Mutational analysis of a minibinder against an archaeal exoribonuclease domain protein

The target is an archaeal exoribonuclease phosphorolytic domain-containing protein, and the sequence used here may represent a single domain of it. The site is a largely helical surface, mixing nonpolar side chains with several arginines and bordered by strands and loops.

Target sequence: MREVEVALDFTPNALASLVYRQGDTIVLACATKADRLPRWFPRDSGRGWVHAEYALLPGSTNSRFRRERNGAKGRTQEIERFVARSLRGAVDLDELGPIALTVDCDVLNADGGTRCASVTAASLALRLAVRRLIASGECPPKDRRLSSEDVKKGVEAPK

The binder has 65 residues, arranged as an N-terminal loop followed by three helices.

Starting sequence: QNYLLKVVSFEEFDKRIDKIAEEDGYDDEDDEAIAEFVYFLLSNDDLSDEELVKALKELAAELNQ

In silico complex, binder last:
């Protein structure tokens, strides 16, 4: 594993942000809170939602990587799915409460290990974001629950 | 207290990461390191942000042997 550096709170608008460097691979991760849950998501479940996105900047690679303006494809889609599933596998969505978080990973420089760097950066951003929501009182206490029946629907994201 | 993060054993988490990577068509990247970093970051709730970053750097250095 190459040397790791982290610059916390790199961008001011995000709930939590950081630049993660692993060798010459550099990823910006930004965690944001959505104004509301996705429309398909049960509003009264008491459960949260975590999403992730991933992109290479055009200048991050030796040969310019064209922006994917019509949605992620191929390896971009695979890494994006991997990050999202890894985060959702580690977070207790029932305890998160009825909030939606998205972590956006943007690769500023790709020098190998972009999947590892991105999921690591996203995990740190998510942890920072959740702690800040708890401190502000926007994340509900652990003991708040809806009925168990509300929890069973649609936890899996569409597609 | 970090009761928002699901507590699973590292062994179970590592198997989950391996399965997800397999479904993604095998990138041959450092899946073992991924599991260790993610598990450490999401299961450790006692460290300040600065202490966590320092510990992450130390973990990376150990894996670089």
């Amino acid at each position: 594993m190459r040397e790791v550096e982290v610059a916390l709170d790199f961008t001011p608008n995000a709930l939590a942000s950081l630049v993660y460097r692993q060798g010459d691979t550099i990823v910006l991760a930004c965690a944001t809170k959505a104004d509301r849950l996705p429309r398909w998501f049960p509003r009264d479940s008491g459960r949260g939602w975590v999403h992730a996105e991933y992109a290479l900047l055009p200048g991050s690679t030796n040969s310019r990587f064209r922006r994917e303006r019509n949605g992620a494809k191929g390896r971009t889609q695979e890494i994006e799915r991997f990050v999202a599933r890894s985060l959702r596998g580690a977070v207790d969505l029932d305890e998160l409460g009825p909030i939606a978080l998205t972590v956006d990973c943007d690769v500023l420089n790709a020098d190998g290990g972009t999947r590892c760097a991105s999921v690591t950066a996203a995990s740190l951003a998510l942890r920072l974001a959740v702690r800040r929501l708890i401190a502000s009182g926007e994340c509900p206490p652990k003991d708040r629950r809806l009925s168990s029946e509300d929890v069973k629907k649609g936890v899996e994201a569409p597609k | 207290q970090n009761y928002l993060l699901k507590v699973v054993s590292f062994e179970e988490f590592d198997k989950r990461i391996d399965k997800i990577a397999e479904e993604d068509g095998y990138d041959d990247e450092d899946d073992e390191a991924i599991a260790e970093f993610v598990y450490f970051l999401l299961s450790n709730d006692d460290l300040s942000d600065e202490e966590l970053v320092k510990a992450l750097k130390e973990l990376a250095a150990e894996l670089n042997q």

All effects on binding described here are estimated from computed structures, and none has been tested by experiment. Each variant is made from, and compared with, the parent sequence, meaning the best design up to that point.

1. I17V leaves predicted affinity essentially unchanged. In the binder's first helix, Ile17 rests against target Ser86, whereas the shorter valine only grazes target Phe82. Binder Tyr26 gains contacts with target Ile79 and Phe82, which may compensate. The mutation is not retained.

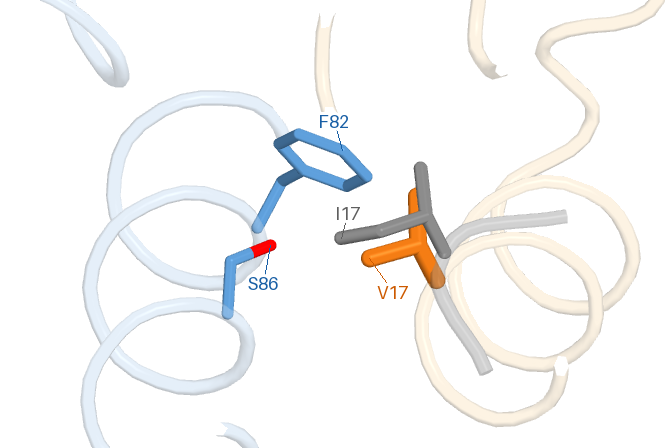
Close-up of I17V, with the old side chain in gray, the new one in orange, and target Phe82 and Ser86 in blue. The close-ups each come from a single predicted structure, whose polar contacts are dashed; a bond that most other predictions lack is treated as absent in the text.

2. R16Q+I34F+L47A is computed to be strongly unfavorable. In the parent sequence, Arg16 touches target Gly89, the Leu47 backbone hydrogen-bonds to target Arg127 and Arg131, and Ile34 of the second helix nestles among target Phe82, Cys116 and Val119. Phenylalanine may overfill that space, but the variant cannot be placed reliably and no single mutation can be blamed.

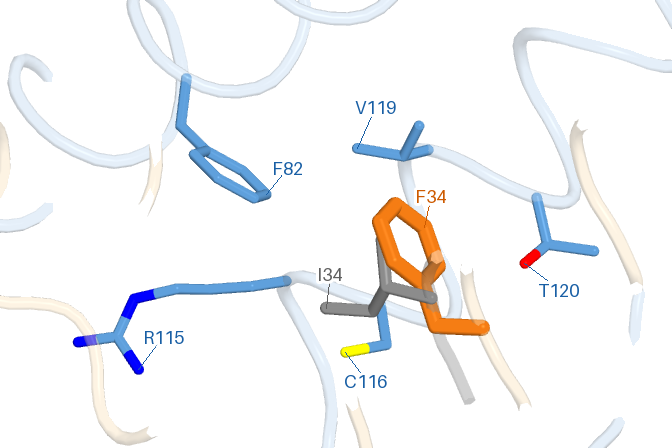
I34F with target Phe82, Arg115, Cys116, Val119 and Thr120.

3. V53Y is expected to hurt binding. Val53, in the binder's third helix, lies against Val6 and Leu8 on a target strand. The variant's binding mode is uncertain, though a plausible explanation is that tyrosine is too bulky for this aliphatic contact.

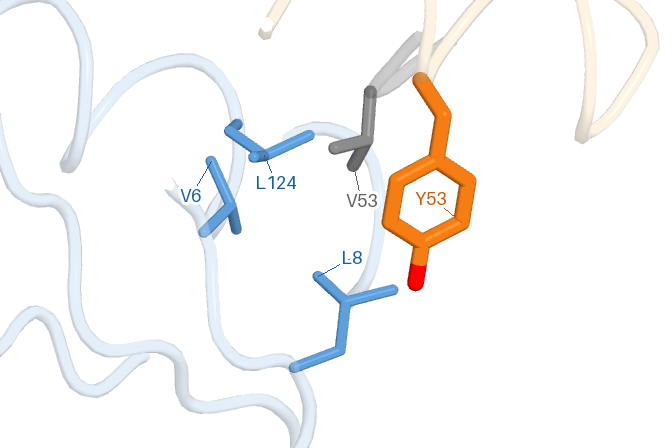
V53Y laid onto the parent sequence's pose, with target Val6, Leu8 and Leu124.

4. L4G is computed to be about neutral. The binder's N-terminal loop gives up the contact between its Leu4 and target Ile134, while the glycine forms backbone hydrogen bonds with target Glu95 and Leu96. Main-chain pairing may offset the lost side chain, and the parent sequence is kept.

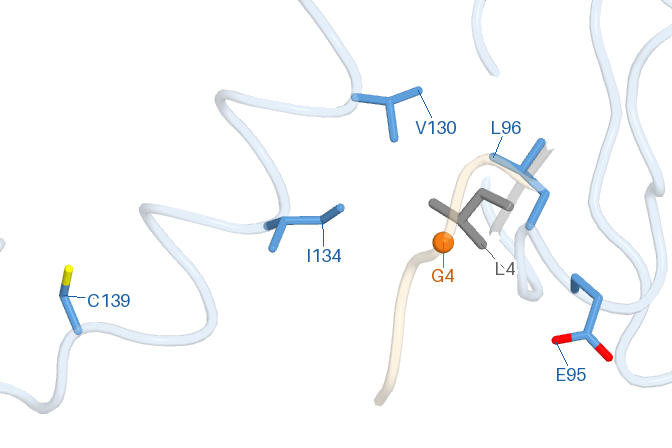
L4G with target Glu95, Leu96, Val130, Ile134 and Cys139.

5. With N2L+D49E, predicted affinity rises. In the third helix, binder Glu49 keeps the contact with target Leu128 and the salt bridge to Arg132, but loses the bridge to Arg131 and approaches the like-charged Asp9. Binder position 2 has no persistent partner before or after, although nearby Leu5 gains a backbone hydrogen bond to target Arg127. These contacts do not clearly explain the gain. Both mutations are carried forward.

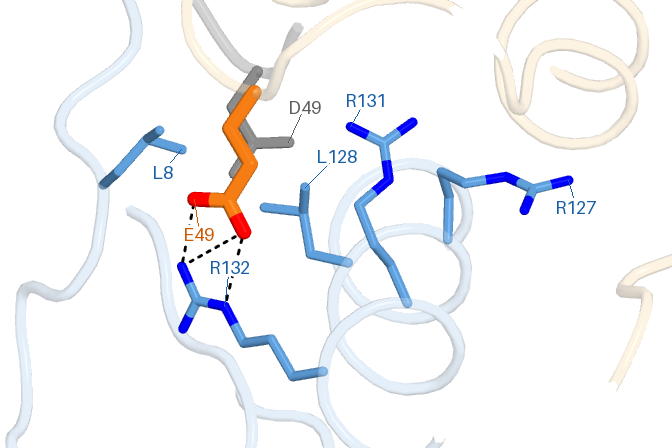
D49E with target Leu8, Leu128, Arg131 and Arg132.

6. K6I+L52M+A60M makes the modelled interaction much weaker. Binder Ile6 adds contacts with target Leu96, Val130 and Cys139, but the binder shifts and its Leu5 loses target Val91, Leu126 and the hydrogen bond to Arg127. In the third helix, Met52 exchanges target Leu124 for Arg127, and Met60 stays on target Val4. The new contacts seem to come at the expense of established ones.

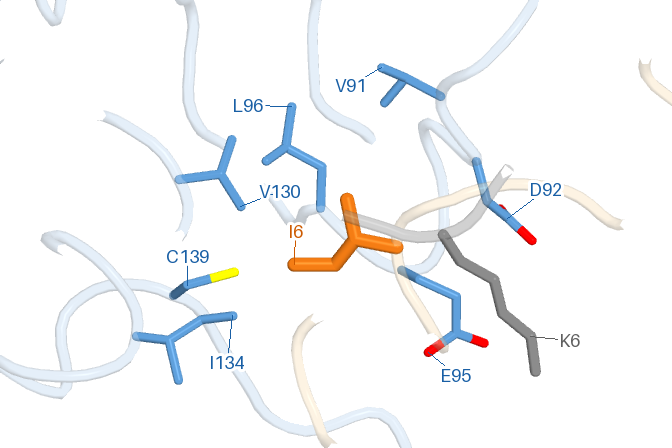
K6I with target Asp92, Glu95, Leu96, Val130 and Cys139.

7. F13Y+D31V+N64S is expected to be a stronger binder. Tyr13, in the binder's first helix, preserves the ring contacts with target Gly89 and Ala90 and adds a hydrogen bond to the target's Ser86 backbone. D31V gives up a salt bridge with target Arg115, while N64S trades a hydrogen bond to target Arg2 for contact with Met1. The tyrosine hydroxyl is a possible contributor, but its effect is not isolated. All three mutations enter the parent sequence.

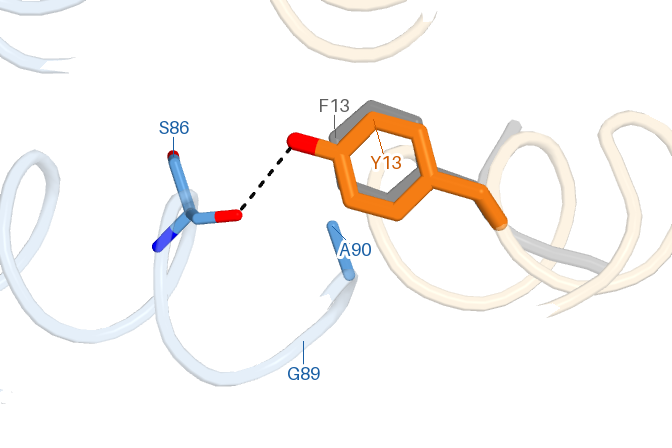
F13Y with target Ser86, Gly89 and Ala90.

8. Predicted affinity falls with L47E+L56A+S64L. Binder Glu47 retains the backbone hydrogen bond to target Arg131, although binder Asn44 loses its own. In the third helix, Ala56 touches target Leu124 in place of Thr120, which binder Leu64 now reaches. Removing nonpolar bulk at position 56 may loosen the fit, though the other mutations could contribute.

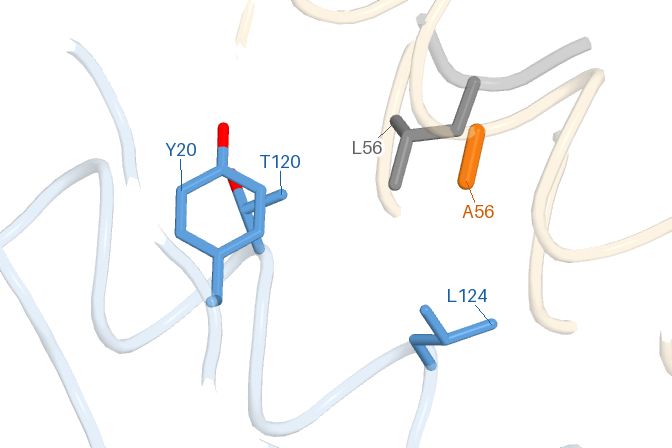
L56A with target Tyr20, Thr120 and Leu124.

9. Y13Q+N44Q+E49Q is expected to be a far weaker binder. No dependable complex emerges, so only the former contacts offer clues. The binder loses the ring covering target Gly89 and Ala90 and the charge paired with target Arg132, and the loop residue whose backbone binds target Arg131 is altered. Any of these could matter.

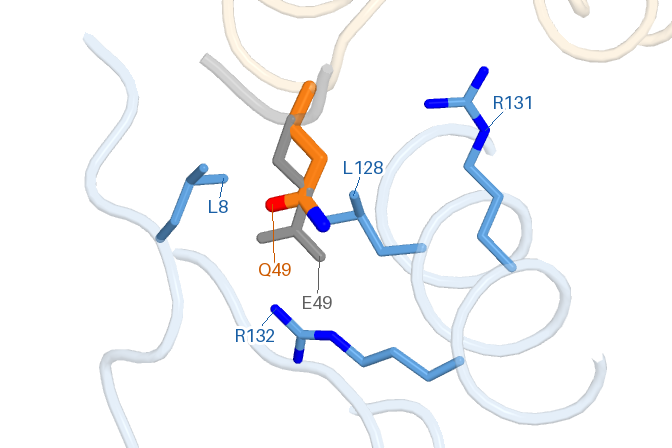
E49Q with target Leu8, Leu128, Arg131 and Arg132.

10. L5Y+K6P is computed to be unfavorable. Binder Leu5 sits among target Val91, Leu126, Arg127 and Val130, whereas tyrosine leaves the first two and reaches Ile134. Binder Pro6 keeps the backbone link to target Asp92, but binder Leu4 loses its link to target Glu95. A larger ring beside a rigid proline may distort the loop.

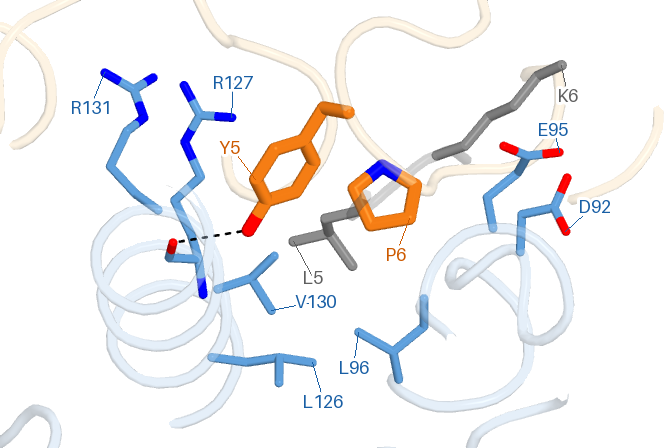
L5Y+K6P with target Asp92, Glu95, Leu126, Arg127 and Val130.

11. Y39H is expected to help binding. Neither side chain at this second-helix position makes lasting contact with the target. Elsewhere, binder Val8 now meets target Ala90 and binder Leu56 meets target Tyr20, so the benefit is presumably indirect, by a route the contacts do not reveal. The mutation is carried forward.

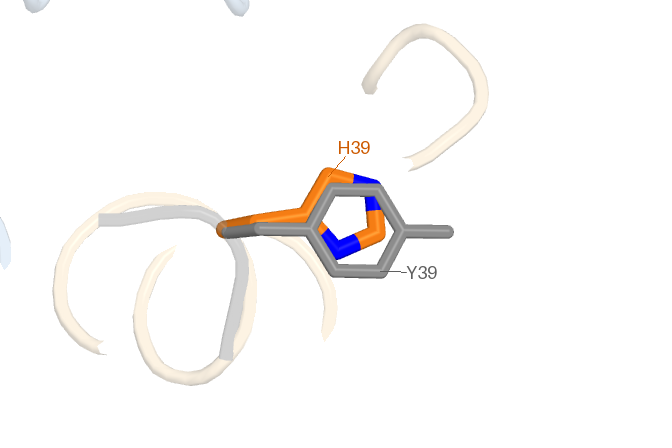
Y39H, with no target residue near enough to be drawn.

12. With Y13Q+L41Y+L56Q, predicted affinity falls sharply. Each binder helix has a contact altered: Tyr13 on target Ser86, Gly89 and Ala90, Leu41 on target Thr120, Ser123 and Leu124, and Leu56 on target Tyr20 and Thr120. The variant finds no convincing placement. Lost nonpolar surface and crowding by the new tyrosine are both plausible causes.

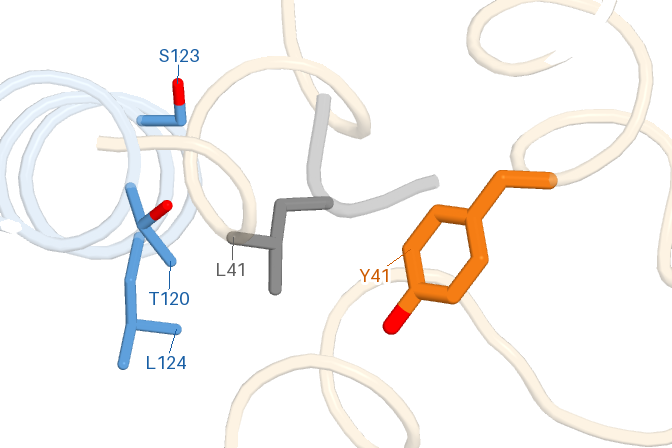
L41Y laid onto the parent sequence's pose, with target Thr120, Ser123 and Leu124.

13. L2N+K6R+Y13F leaves the modelled interaction about as strong as before. Binder position 2 loses a contact with target Lys142 that the parent sequence now shows, and binder Arg6 reproduces the lysine's contacts with target Asp92 and Glu95. Binder Phe13 still covers target Gly89 and Ala90 without bonding to Ser86, which suggests that the hydroxyl is dispensable here. The variant is not adopted.

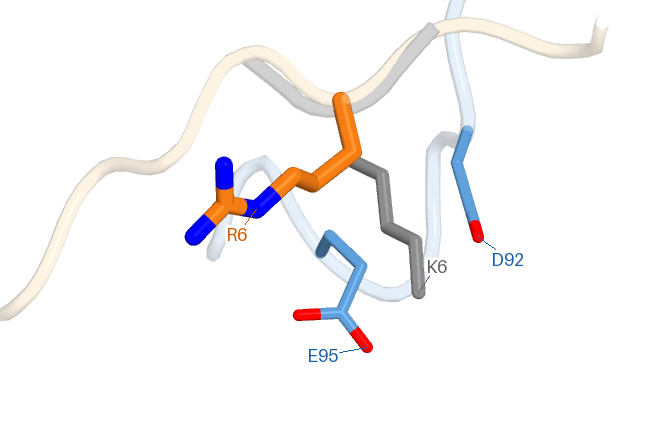
K6R with target Asp92 and Glu95.

14. A61E has little effect on predicted affinity. Ala61, late in the binder's third helix, only brushes target Met1, and glutamate finds no regular partner. This peripheral position appears to tolerate charge without profiting from it, and alanine stays.

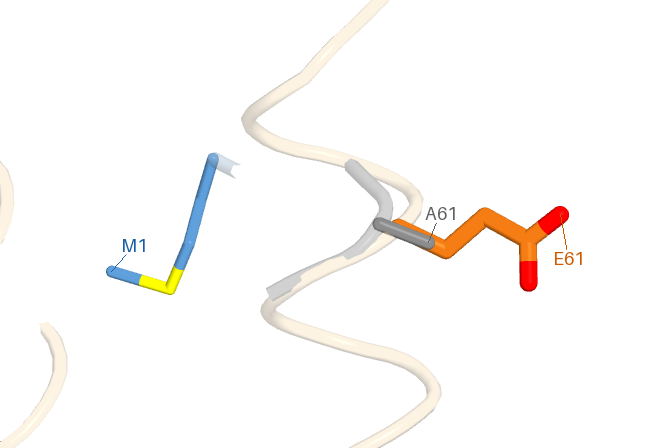
A61E with target Met1.

15. K6I on its own weakens the modelled interaction. Isoleucine again reaches nonpolar target residues, here Leu96, Val130 and Ile134, and the binder again shifts. Its Tyr3, Leu4 and Leu5 lose contacts with target Ile99, Glu95 and Val91, respectively. Since arginine appears tolerated and the proline variant fares poorly, a long, charged side chain may help keep this loop in register.

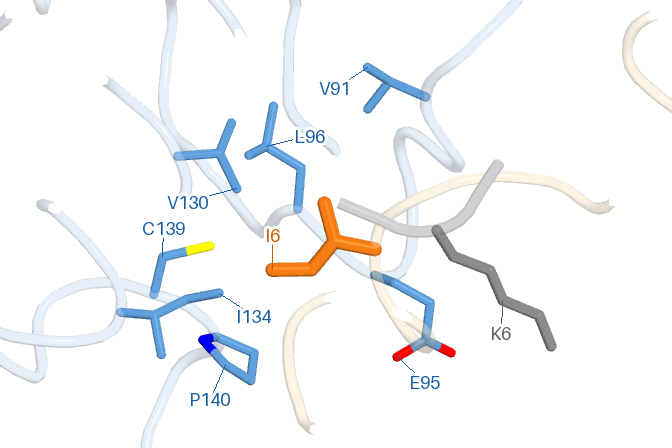
K6I with target Val91, Glu95, Leu96, Val130 and Ile134.

16. L52M+A60M is computed to be unfavorable. In the binder's third helix, Met52 keeps target Leu124 and adds Arg127, while Met60 keeps target Val4 and adds Gln22. Despite the extra contacts, the long, flexible side chains may fit less snugly. Together with variant 15, this suggests that both parts of variant 6 contribute to its large predicted loss.

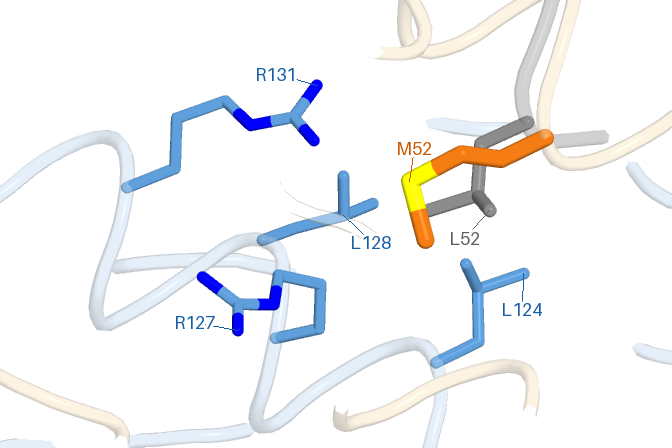
L52M with target Leu124, Arg127, Leu128 and Arg131.

17. L56R is expected to hurt binding severely. Binder Leu56 lies against target Tyr20 and Thr120, and with arginine the complex can no longer be modelled with confidence. Burying a long, charged side chain here is probably costly, consistent with the losses in the variants carrying alanine or glutamine at this position.

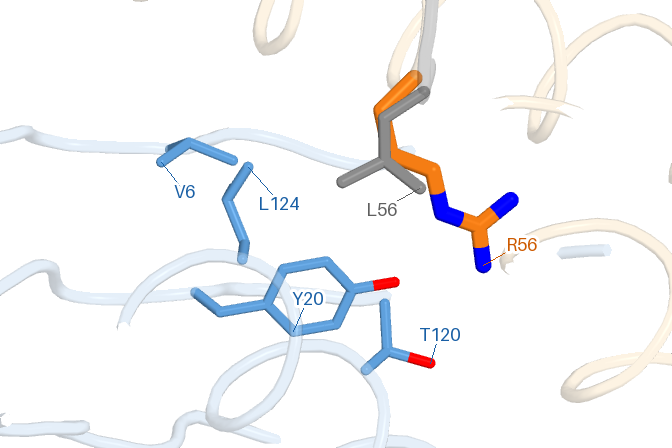
L56R with target Val6, Tyr20, Thr120 and Leu124.

The best design overall is variant 11, which carries N2L+F13Y+D31V+Y39H+D49E+N64S. Its interface is modelled with confidence, and it is expected to be a much stronger binder than the starting design.

Final sequence: QLYLLKVVSFEEYDKRIDKIAEEDGYDDEDVEAIAEFVHFLLSNDDLSEEELVKALKELAAELSQ

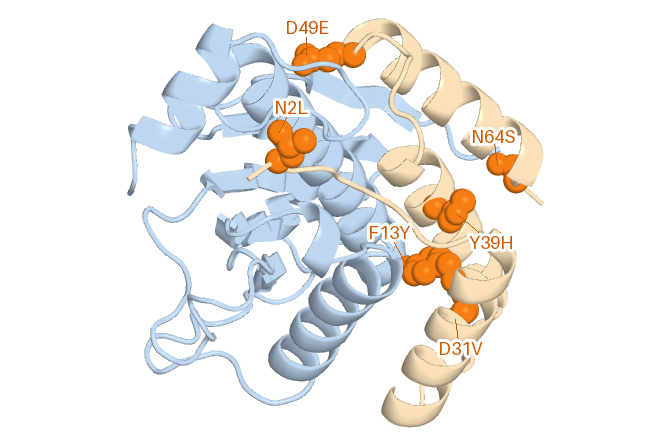
The final complex, with the target in pale blue, the binder in pale orange, and side chains that differ from the start as orange spheres.

Against this target, the predictions favor a closely fitted, mostly aliphatic core. Binder Ile34, Leu41 and Leu52 follow the target helix from Cys116 to Leu124, while binder Val53, Leu56 and Ala60 meet the target's strands. The evidence is most direct for a compact side chain at position 53 and leucine at 56, where single mutations were examined. Combined mutations also point to an aromatic ring at binder position 13, over target Gly89 and Ala90.

Around this core, the favored design pairs its N-terminal backbone with target Ala90, Asp92, Glu95 and Leu96, with leucine at binder position 5 and a long basic residue at 6. Acidic binder residues complement the target's arginines, Glu49 facing Arg132 and the unvaried Glu23 and Asp24 facing Arg85. The predictions argue against bulkier or charged replacements in the core, and against added nonpolar contacts that displace the N-terminal loop.